A binder must pay for every charged group it strips of water, which makes a surface that mixes oily and charged side chains an awkward one to cover. The target here, a bacterial YgjP-like metallopeptidase domain-containing protein, presents such a surface: a largely helical site where aromatic rings and leucines lie among acids, lysines and histidines.

The target sequence is: MSNKEFKDRVLSWAKIINVNPKEIQIRKMKRKWASCSSNGRLSFNEELLCQSLEFIDYVIVHELLHLRYPTHNKMFKLMLDIYLKEAEKIK

The binder is a nanobody of 114 residues, starting as: QVQLQESGGGLVQAGGSLRLSCAASGSNFEDNDVGWYRQAPGKQREFVAISTVFGSLYAGSVKGRFTISRDNAKNTVYLQMNSLEPEDTAVYYCNVLEGGQGYWGQGTQVTVSA

This is the structural model for those sequences.
């Protein structure tokens, strides 16, 4: 998956979830697949772009939800489950 | 800080089974999505399975053969690997999605002979 395709996929999920990331970065990361800064910057590990679409979508949805739910509280977990079931339907 | 240690790898014949363990020490294990990843020689690291708070997710190549499970009392995640194939030969790593160790650990070698 190219950088452009990946960023377009992140933005497509952002519309579904109704969040607005301030920035989307793809970079080398040592121990993380992704991170979300307090000011709304999403960073993704470049190794993610060659993973399965199932895992890619899982990581994207997970990070986008942090824009609305900063912790892994009950609502974060519920919404993650809902959107990942939607991802399975699109496949 | 969370530290994760893989174990349970080894040499097995095709069709065999192994169970890998990912033991956690330190901080809060139950709120983290813990996954298994693998890297074969000359290939990129790839996702295998992840235990999330709402269920489990598997790579297509291992669905139906591998099962991830969690034992919160022991702070351990297991990967039960059945019907192993030579293509499953790799170093297997466990890690969390966000945060955790500073770098990939040594992993545990799984070798499947024909």
């Amino acid at each position: 998956m190219s950088n452009k395709e990946f960023k377009d996929r992140v933005l497509s999920w952002a519309k579904i979830i109704n969040v607005n990331p301030k920035e989307i970065q793809i970079r080398k990361m040592k121990r993380k697949w992704a991170s979300c800064s307090s000011n709304g910057r999403l960073s993704f590990n470049e190794e993610l772009l060659c993973q399965s679409l199932e895992f890619i979508d899982y990581v994207i949805v997970h990070e986008l939800l942090h824009l609305r739910y900063p912790t892994h509280n009950k609502m974060f977990k519920l919404m993650l489950d809902i959107y990942l079931k939607e991802a399975e339907k699109i496949k | 800080q969370v530290q994760l240690q893989e174990s349970g790898g080894g040499l097995v014949q095709a069709g065999g089974s192994l169970r890998l363990s990912c033991a956690a020490s330190g901080s809060n294990f139950e709120d983290n999505d813990v996954g298994w990843y693998r890297q074969a020689p000359g290939k990129q690291r790839e996702f295998v399975a992840i235990s999330t708070v709402f269920g489990s997710l598997y790579a297509g190549s291992v669905k139906g053969r591998f099962t991830i499970s969690r034992d919160n009392a022991k702070n351990t995640v297991y990967l039960q690997m059945n019907s192993l194939e030579p293509e499953d030969t790799a170093v297997y790593y466990c890690n969390v999605l966000e945060g955790g160790q500073g770098y990939w650990g040594q992993g545990t070698q799984v070798t499947v002979s024909a």

Every structure described here is a computed model, and every gain, loss or lack of change in affinity is likewise an estimate, not a measurement. A script makes each candidate from the template, meaning the best design so far. Residues are numbered sequentially along each chain, not by an antibody scheme.

What does Q to E at position 101, in the binder's CDR3 loop, do? The starting design has no reliable placement on the target, so Q101 has no known partners. Predicted affinity stays about the same. Trading an amide for an acid leaves the placement unresolved, and the starting design remains the template.

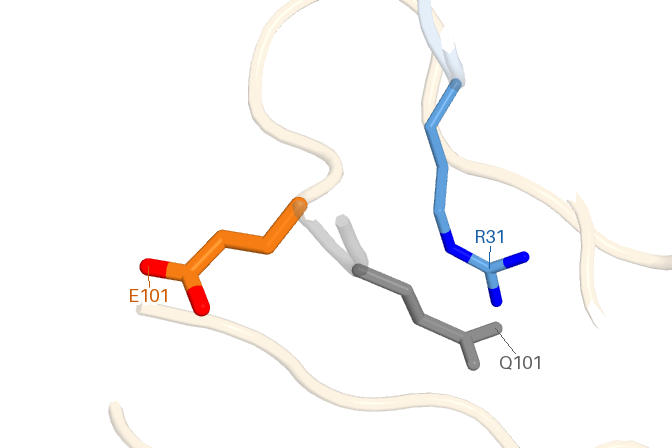
Q to E at position 101, with the old side chain in gray, the new one in orange and target R31 in blue. Only one of the repeated predictions is pictured each time, with dashes for its possible hydrogen bonds; the text counts only contacts that most of the models share.

How does the binder fare with D to E at position 33 in CDR1, L to T at 57 in CDR2 and N to K at 95 in CDR3? Again, the original contacts are unknown. This candidate is predicted to bind more weakly. It also lacks a dependable pose, so contacts cannot explain the decline.

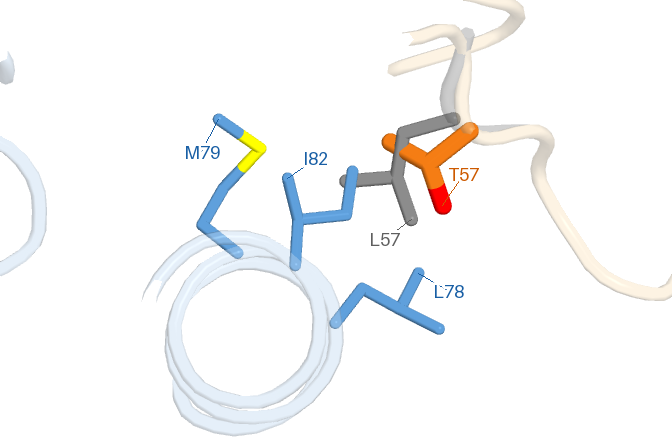
L to T at position 57, with the old binder laid onto the new pose, beside target L78, M79 and I82.

What about V to P at position 53 in CDR2 with L to V at 97 in CDR3, neither of which has assignable contacts? The pair is expected to reduce affinity. The binding geometry stays uncertain, neither substitution can be singled out, and the template stands.

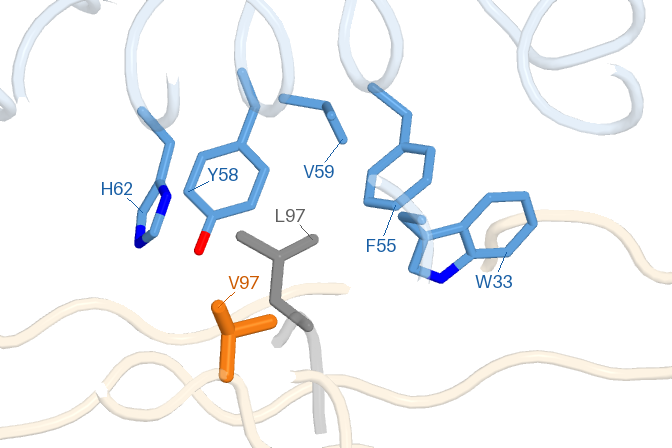
L to V at position 97, with target W33, F55, Y58, V59 and H62.

Does T to Y at position 52 matter? This CDR2 threonine has no established partner either. The candidate is predicted to bind far more tightly and becomes the template. A well-defined complex now emerges, in which binder Y52 rests against target D81 and L84 and hydrogen bonds to D81. Tyrosine probably anchors the loop by offering a broad ring and carrying a hydroxyl farther out than threonine can.

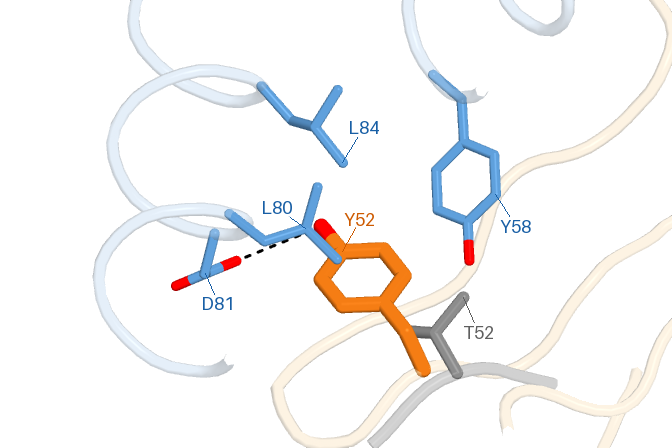
T to Y at position 52, with target Y58, L80, D81 and L84.

What follows from L to G at position 57, where the leucine lies against target Y58? The substitution is expected to reduce affinity sharply and is dropped. The model no longer settles on a trustworthy pose. Glycine removes a hydrophobic side chain and loosens the backbone, and either effect could unsettle CDR2.

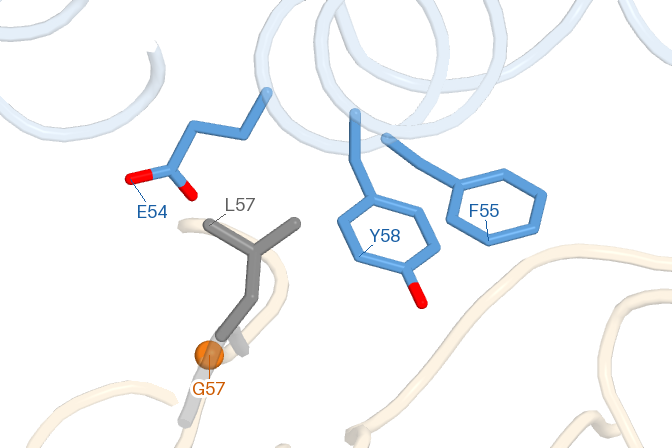
L to G at position 57, with target E54, F55 and Y58.

How do Y to F at position 52, L to T at 57 and L to F at 97 work together? In the template, Y52 meets target D81 and L84, L57 meets target Y58, and L97 nestles among target W33, F55, Y58 and H62. Much weaker binding is predicted, and the placement becomes uncertain again. Losing the hydroxyl that bonds to D81 and shrinking residue 57 are plausible causes, though their effects cannot be separated from the change at 97.

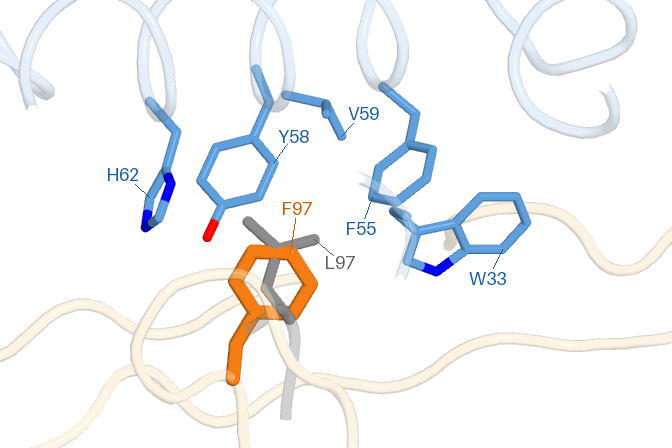
L to F at position 97, with target W33, F55, Y58, V59 and H62.

What if L to V at position 97 comes alone, shortening the side chain that touches target W33, F55, Y58 and H62? Affinity is expected to be essentially unchanged, and the template keeps leucine. Valine reaches only target Y58, while binder E98 gains a hydrogen bond to target H62. That bond may compensate, or leucine's extra packing may be worth little.

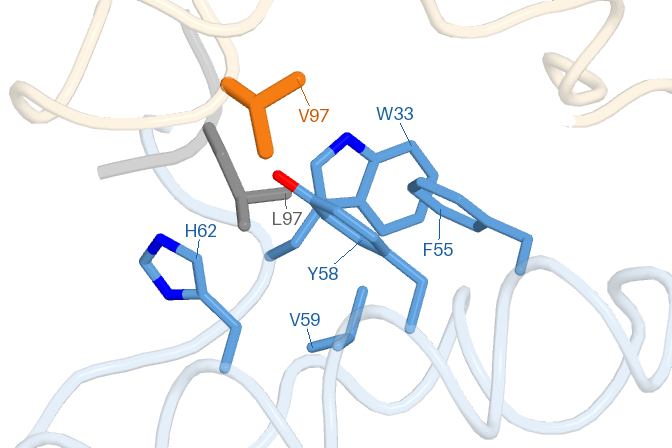
L to V at position 97, beside target W33, F55, Y58, V59 and H62.

Where do F to L at position 54 and G to A at 102 lead? Binder F54 covers target K77, L78 and D81, while G102 grazes target R31. The candidate is predicted to bind about as tightly as the template, which stays. L54 retains K77 and D81, A102 forms a backbone-to-backbone hydrogen bond with R31, and binder Y52 reaches target L80. These gains perhaps offset the losses, which include the salt bridge from binder D31 to target K77 and the packing of binder D33 and L97 against target Y58 and W33, respectively.

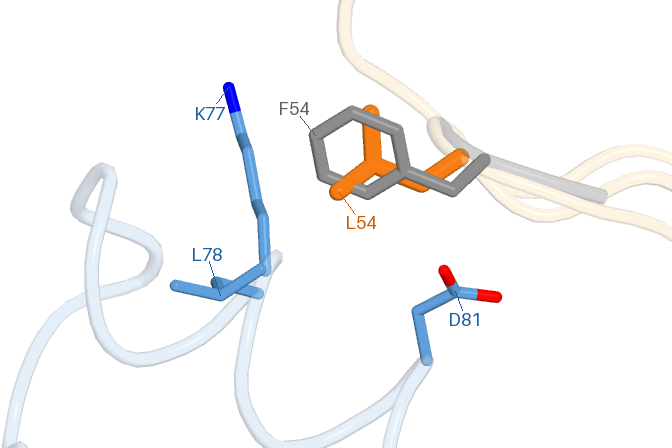
F to L at position 54, with target K77, L78 and D81.

What happens with L to G at both positions 57 and 97? Both leucines touch target Y58, and L97 also meets W33, F55 and H62. The pair is expected to reduce affinity. G57 only brushes target E54, G97 has no lasting partner, and the nanobody shifts, parting its Y52 from target D81. Binder R45 now leans on target W33, and binder D31 and G99 make backbone hydrogen bonds with target K77 and Y58. This rearrangement may be why the penalty is milder than for G57 alone.

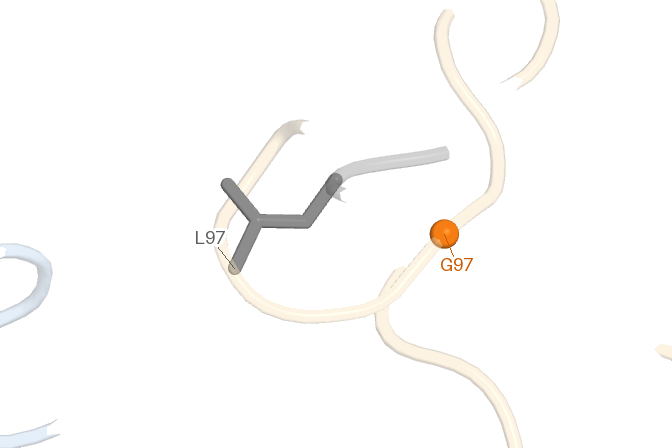
L to G at position 97, with the old binder laid onto the new pose and no target residue near enough to draw.

How does the site respond to F to Y at position 54 and L to Y at 97? F54 sits against target K77, L78 and D81, and L97 against target W33, F55, Y58 and H62. Together the substitutions are expected to enhance affinity greatly, and both enter the template. Y54 keeps the same neighbors, while Y97 keeps leucine's, adds target V59 and hydrogen bonds to target E63. A ring that fills an aromatic pocket and presents a hydroxyl to an acid looks the likelier contributor, but this candidate does not isolate it.

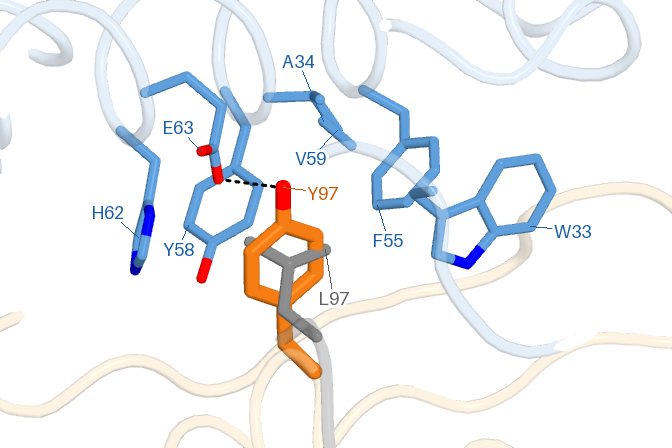
L to Y at position 97, with target W33, A34, F55, Y58, V59, H62 and E63.

What comes of Y to K at position 58, A to V at 59 and Y to F at 97? The binder's own Y58 skims target E54, A59 skims target S52 and E54, and Y97 occupies the pocket, bonded to target E63. This candidate is predicted to bind more weakly. K58 stays at the fringe, V59 settles against S52, and binder Y52 adds target L80. F97 preserves the ring's packing but cannot bond to E63, which suggests that the hydroxyl matters, although the other substitutions may share the blame.

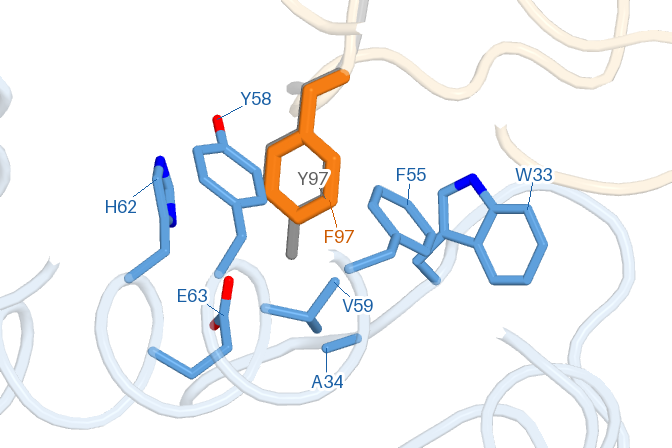
Y to F at position 97, with target W33, A34, F55, Y58, V59, H62 and E63.

What is the effect of D to R at position 31, whose aspartate forms a salt bridge with target K77? Predicted affinity falls, so the template keeps D31. The arginine makes only glancing contact with K77, and binder Y97 loses its hydrogen bond to target E63. Replacing an attractive charge pair with like charges probably accounts for part of the cost.

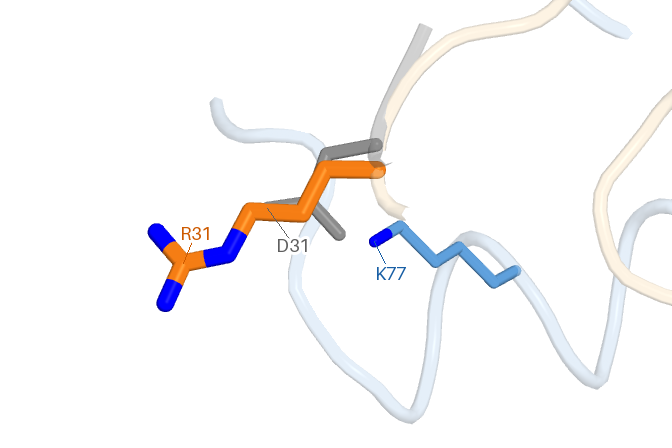
D to R at position 31, with target K77.

How about S to A at position 56, Y to A at 58 and G to I at 102? The original residues make just fleeting contact with target E88, E54 and R31, respectively. The result is predicted to bind far more weakly. A56 has no steady partner, A58 still skims E54, and I102 presses against target R31, K32 and W33. Binder Y37 gains a hydrogen bond to W33 and Y52 reaches target L80, but Y97 loses its bond to target E63. Bulk at 102 may disturb how CDR3 sits, though the alanines could also contribute.

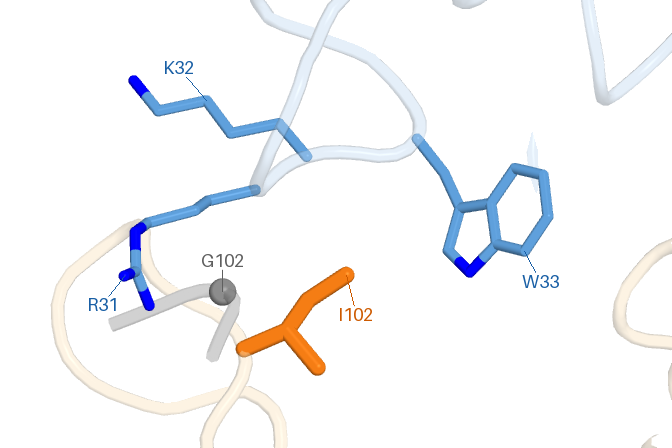
G to I at position 102, with target R31, K32 and W33.

What do D to E at position 31 and G to W at 102 bring? D31 pairs with target K77, and G102 lies at the edge of target R31. They are expected to reduce affinity substantially. E31 has a backbone hydrogen bond to K77 in place of the salt bridge, and W102 spreads over target K32, W33 and Y58. Binder Y52 and Y97 pick up target L80 and H72, respectively, but Y97 loses W33, Y58 and V59. The tryptophan seems to compete for the surface that Y97 uses.

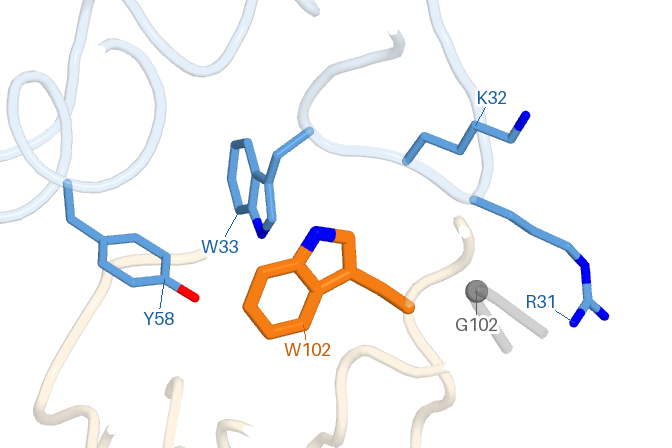
G to W at position 102, with target R31, K32, W33 and Y58.

How does a candidate with V to P at position 53, L to I at 57 and Y to G at 103 compare? V53 touches target K77, L57 touches target Y58 and L84, and Y103 lies against target R31 and hydrogen bonds to it. This one is predicted to bind more tightly and becomes the template. P53 keeps K77, I57 adds target E54, binder Y52 gains target L80, and G103 nearly lets go of R31. Proline may stiffen CDR2 while isoleucine improves its fit, but the credit belongs to the set.

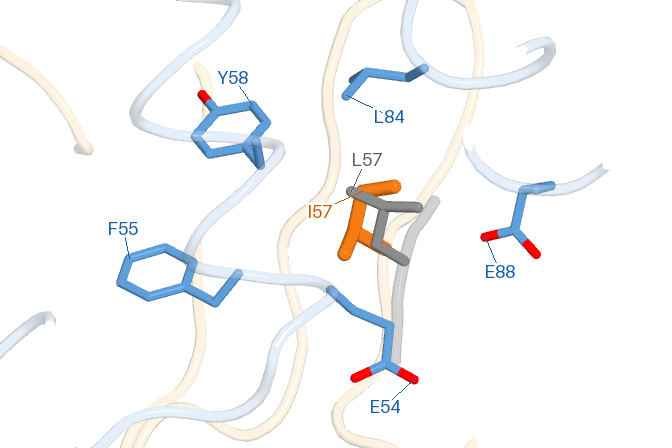
L to I at position 57, with target E54, F55, Y58, L84 and E88.

What about Y to Q at position 97 with G to Q at 102? Y97 now contacts target W33, Y58, V59 and H62 and bonds to E63, while G102 grazes target R31. A large drop in affinity is predicted. Q102 remains peripheral, and Q97 holds on only to target Y58. Glutamine can form hydrogen bonds, but it apparently cannot replace the ring's reach and surface.

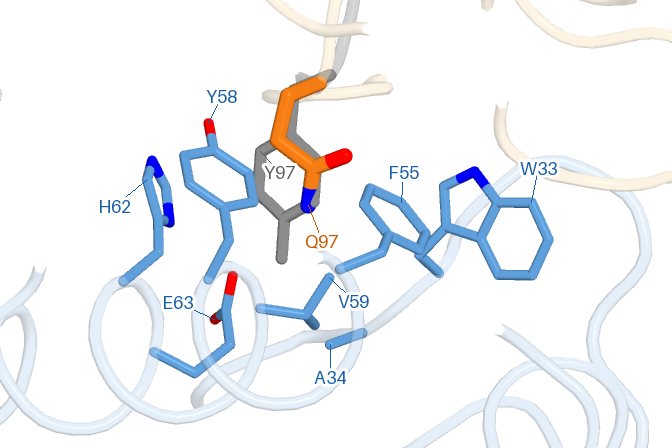
Y to Q at position 97, with target W33, A34, F55, Y58, V59, H62 and E63.

Does G to R at position 100 alter anything, given that the glycine just brushes target R31? Little change in affinity is expected, and the template is retained. The arginine hardly engages R31 either, so its charge probably stays out in the solvent.

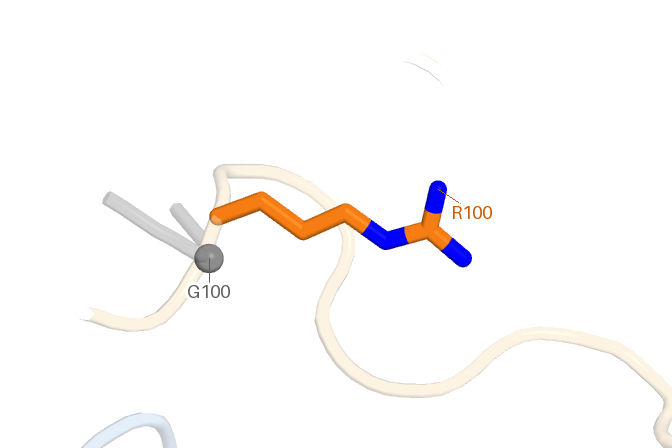
G to R at position 100, with no target residue close enough to draw.

What results from A to S at position 59 and Y to W at 97? A59 skims target S52 and E54, while Y97 fills its pocket and bonds to target E63. The candidate is predicted to bind more weakly. S59 skims only S52, and binder D31 gains a backbone hydrogen bond to target H72. W97 lies among target W33, A34, Y58 and H62 and hydrogen bonds to Y58, giving up V59 and E63. The larger ring seems to fit, but with its hydrogen bond donor less well placed.

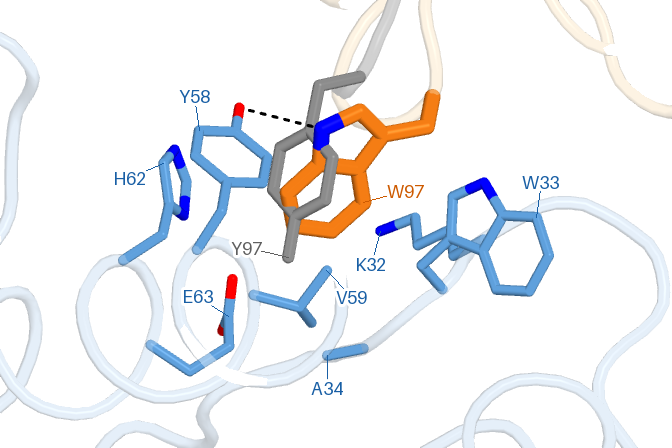
Y to W at position 97, with target K32, W33, A34, Y58, V59, H62 and E63.

The best design overall therefore carries T to Y at position 52, V to P at 53, F to Y at 54, L to I at 57, L to Y at 97 and Y to G at 103. It has a confidently modelled interface and is predicted to bind far more tightly than the starting nanobody.

Its sequence is: QVQLQESGGGLVQAGGSLRLSCAASGSNFEDNDVGWYRQAPGKQREFVAISYPYGSIYAGSVKGRFTISRDNAKNTVYLQMNSLEPEDTAVYYCNVYEGGQGGWGQGTQVTVSA

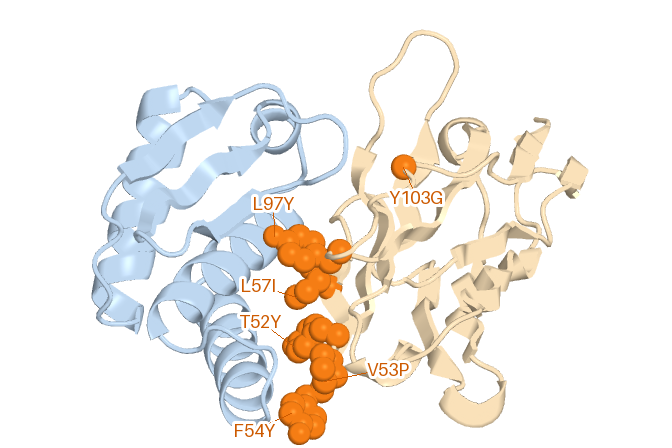
The whole final complex, with the target in pale blue, the binder in pale orange and the side chains that differ from the start as orange spheres.

Against this target, the predictions favor side chains that combine packing with a hydrogen bond to an acid. Binder Y52 does this at target L80, D81 and L84, and is the only substitution shown to help on its own. Binder Y97 does it among target W33, Y58, V59 and H62, with its hydroxyl at E63. Around them, the models favor a branched hydrophobic residue at 57, proline and tyrosine at 53 and 54 beside target K77, and aspartate at 31 to pair with that lysine.

Unchanged residues complete the modelled interface. Binder E98 hydrogen bonds to target H62, H66 and H72, despite lying near the like charge of E63. Binder D33 and I50 meet target Y58, and framework residues Y37, R45 and F47 cover target W33, E47, Q51 and F55.

The predictions argue against glycine at binder position 57 and arginine at 31. Less directly, since the evidence comes from combined substitutions, they also discourage bulky residues at 102 and replacing the tyrosine at 52 or 97. Extra contact at the rim is not expected to pay if it pulls either tyrosine away from its partners.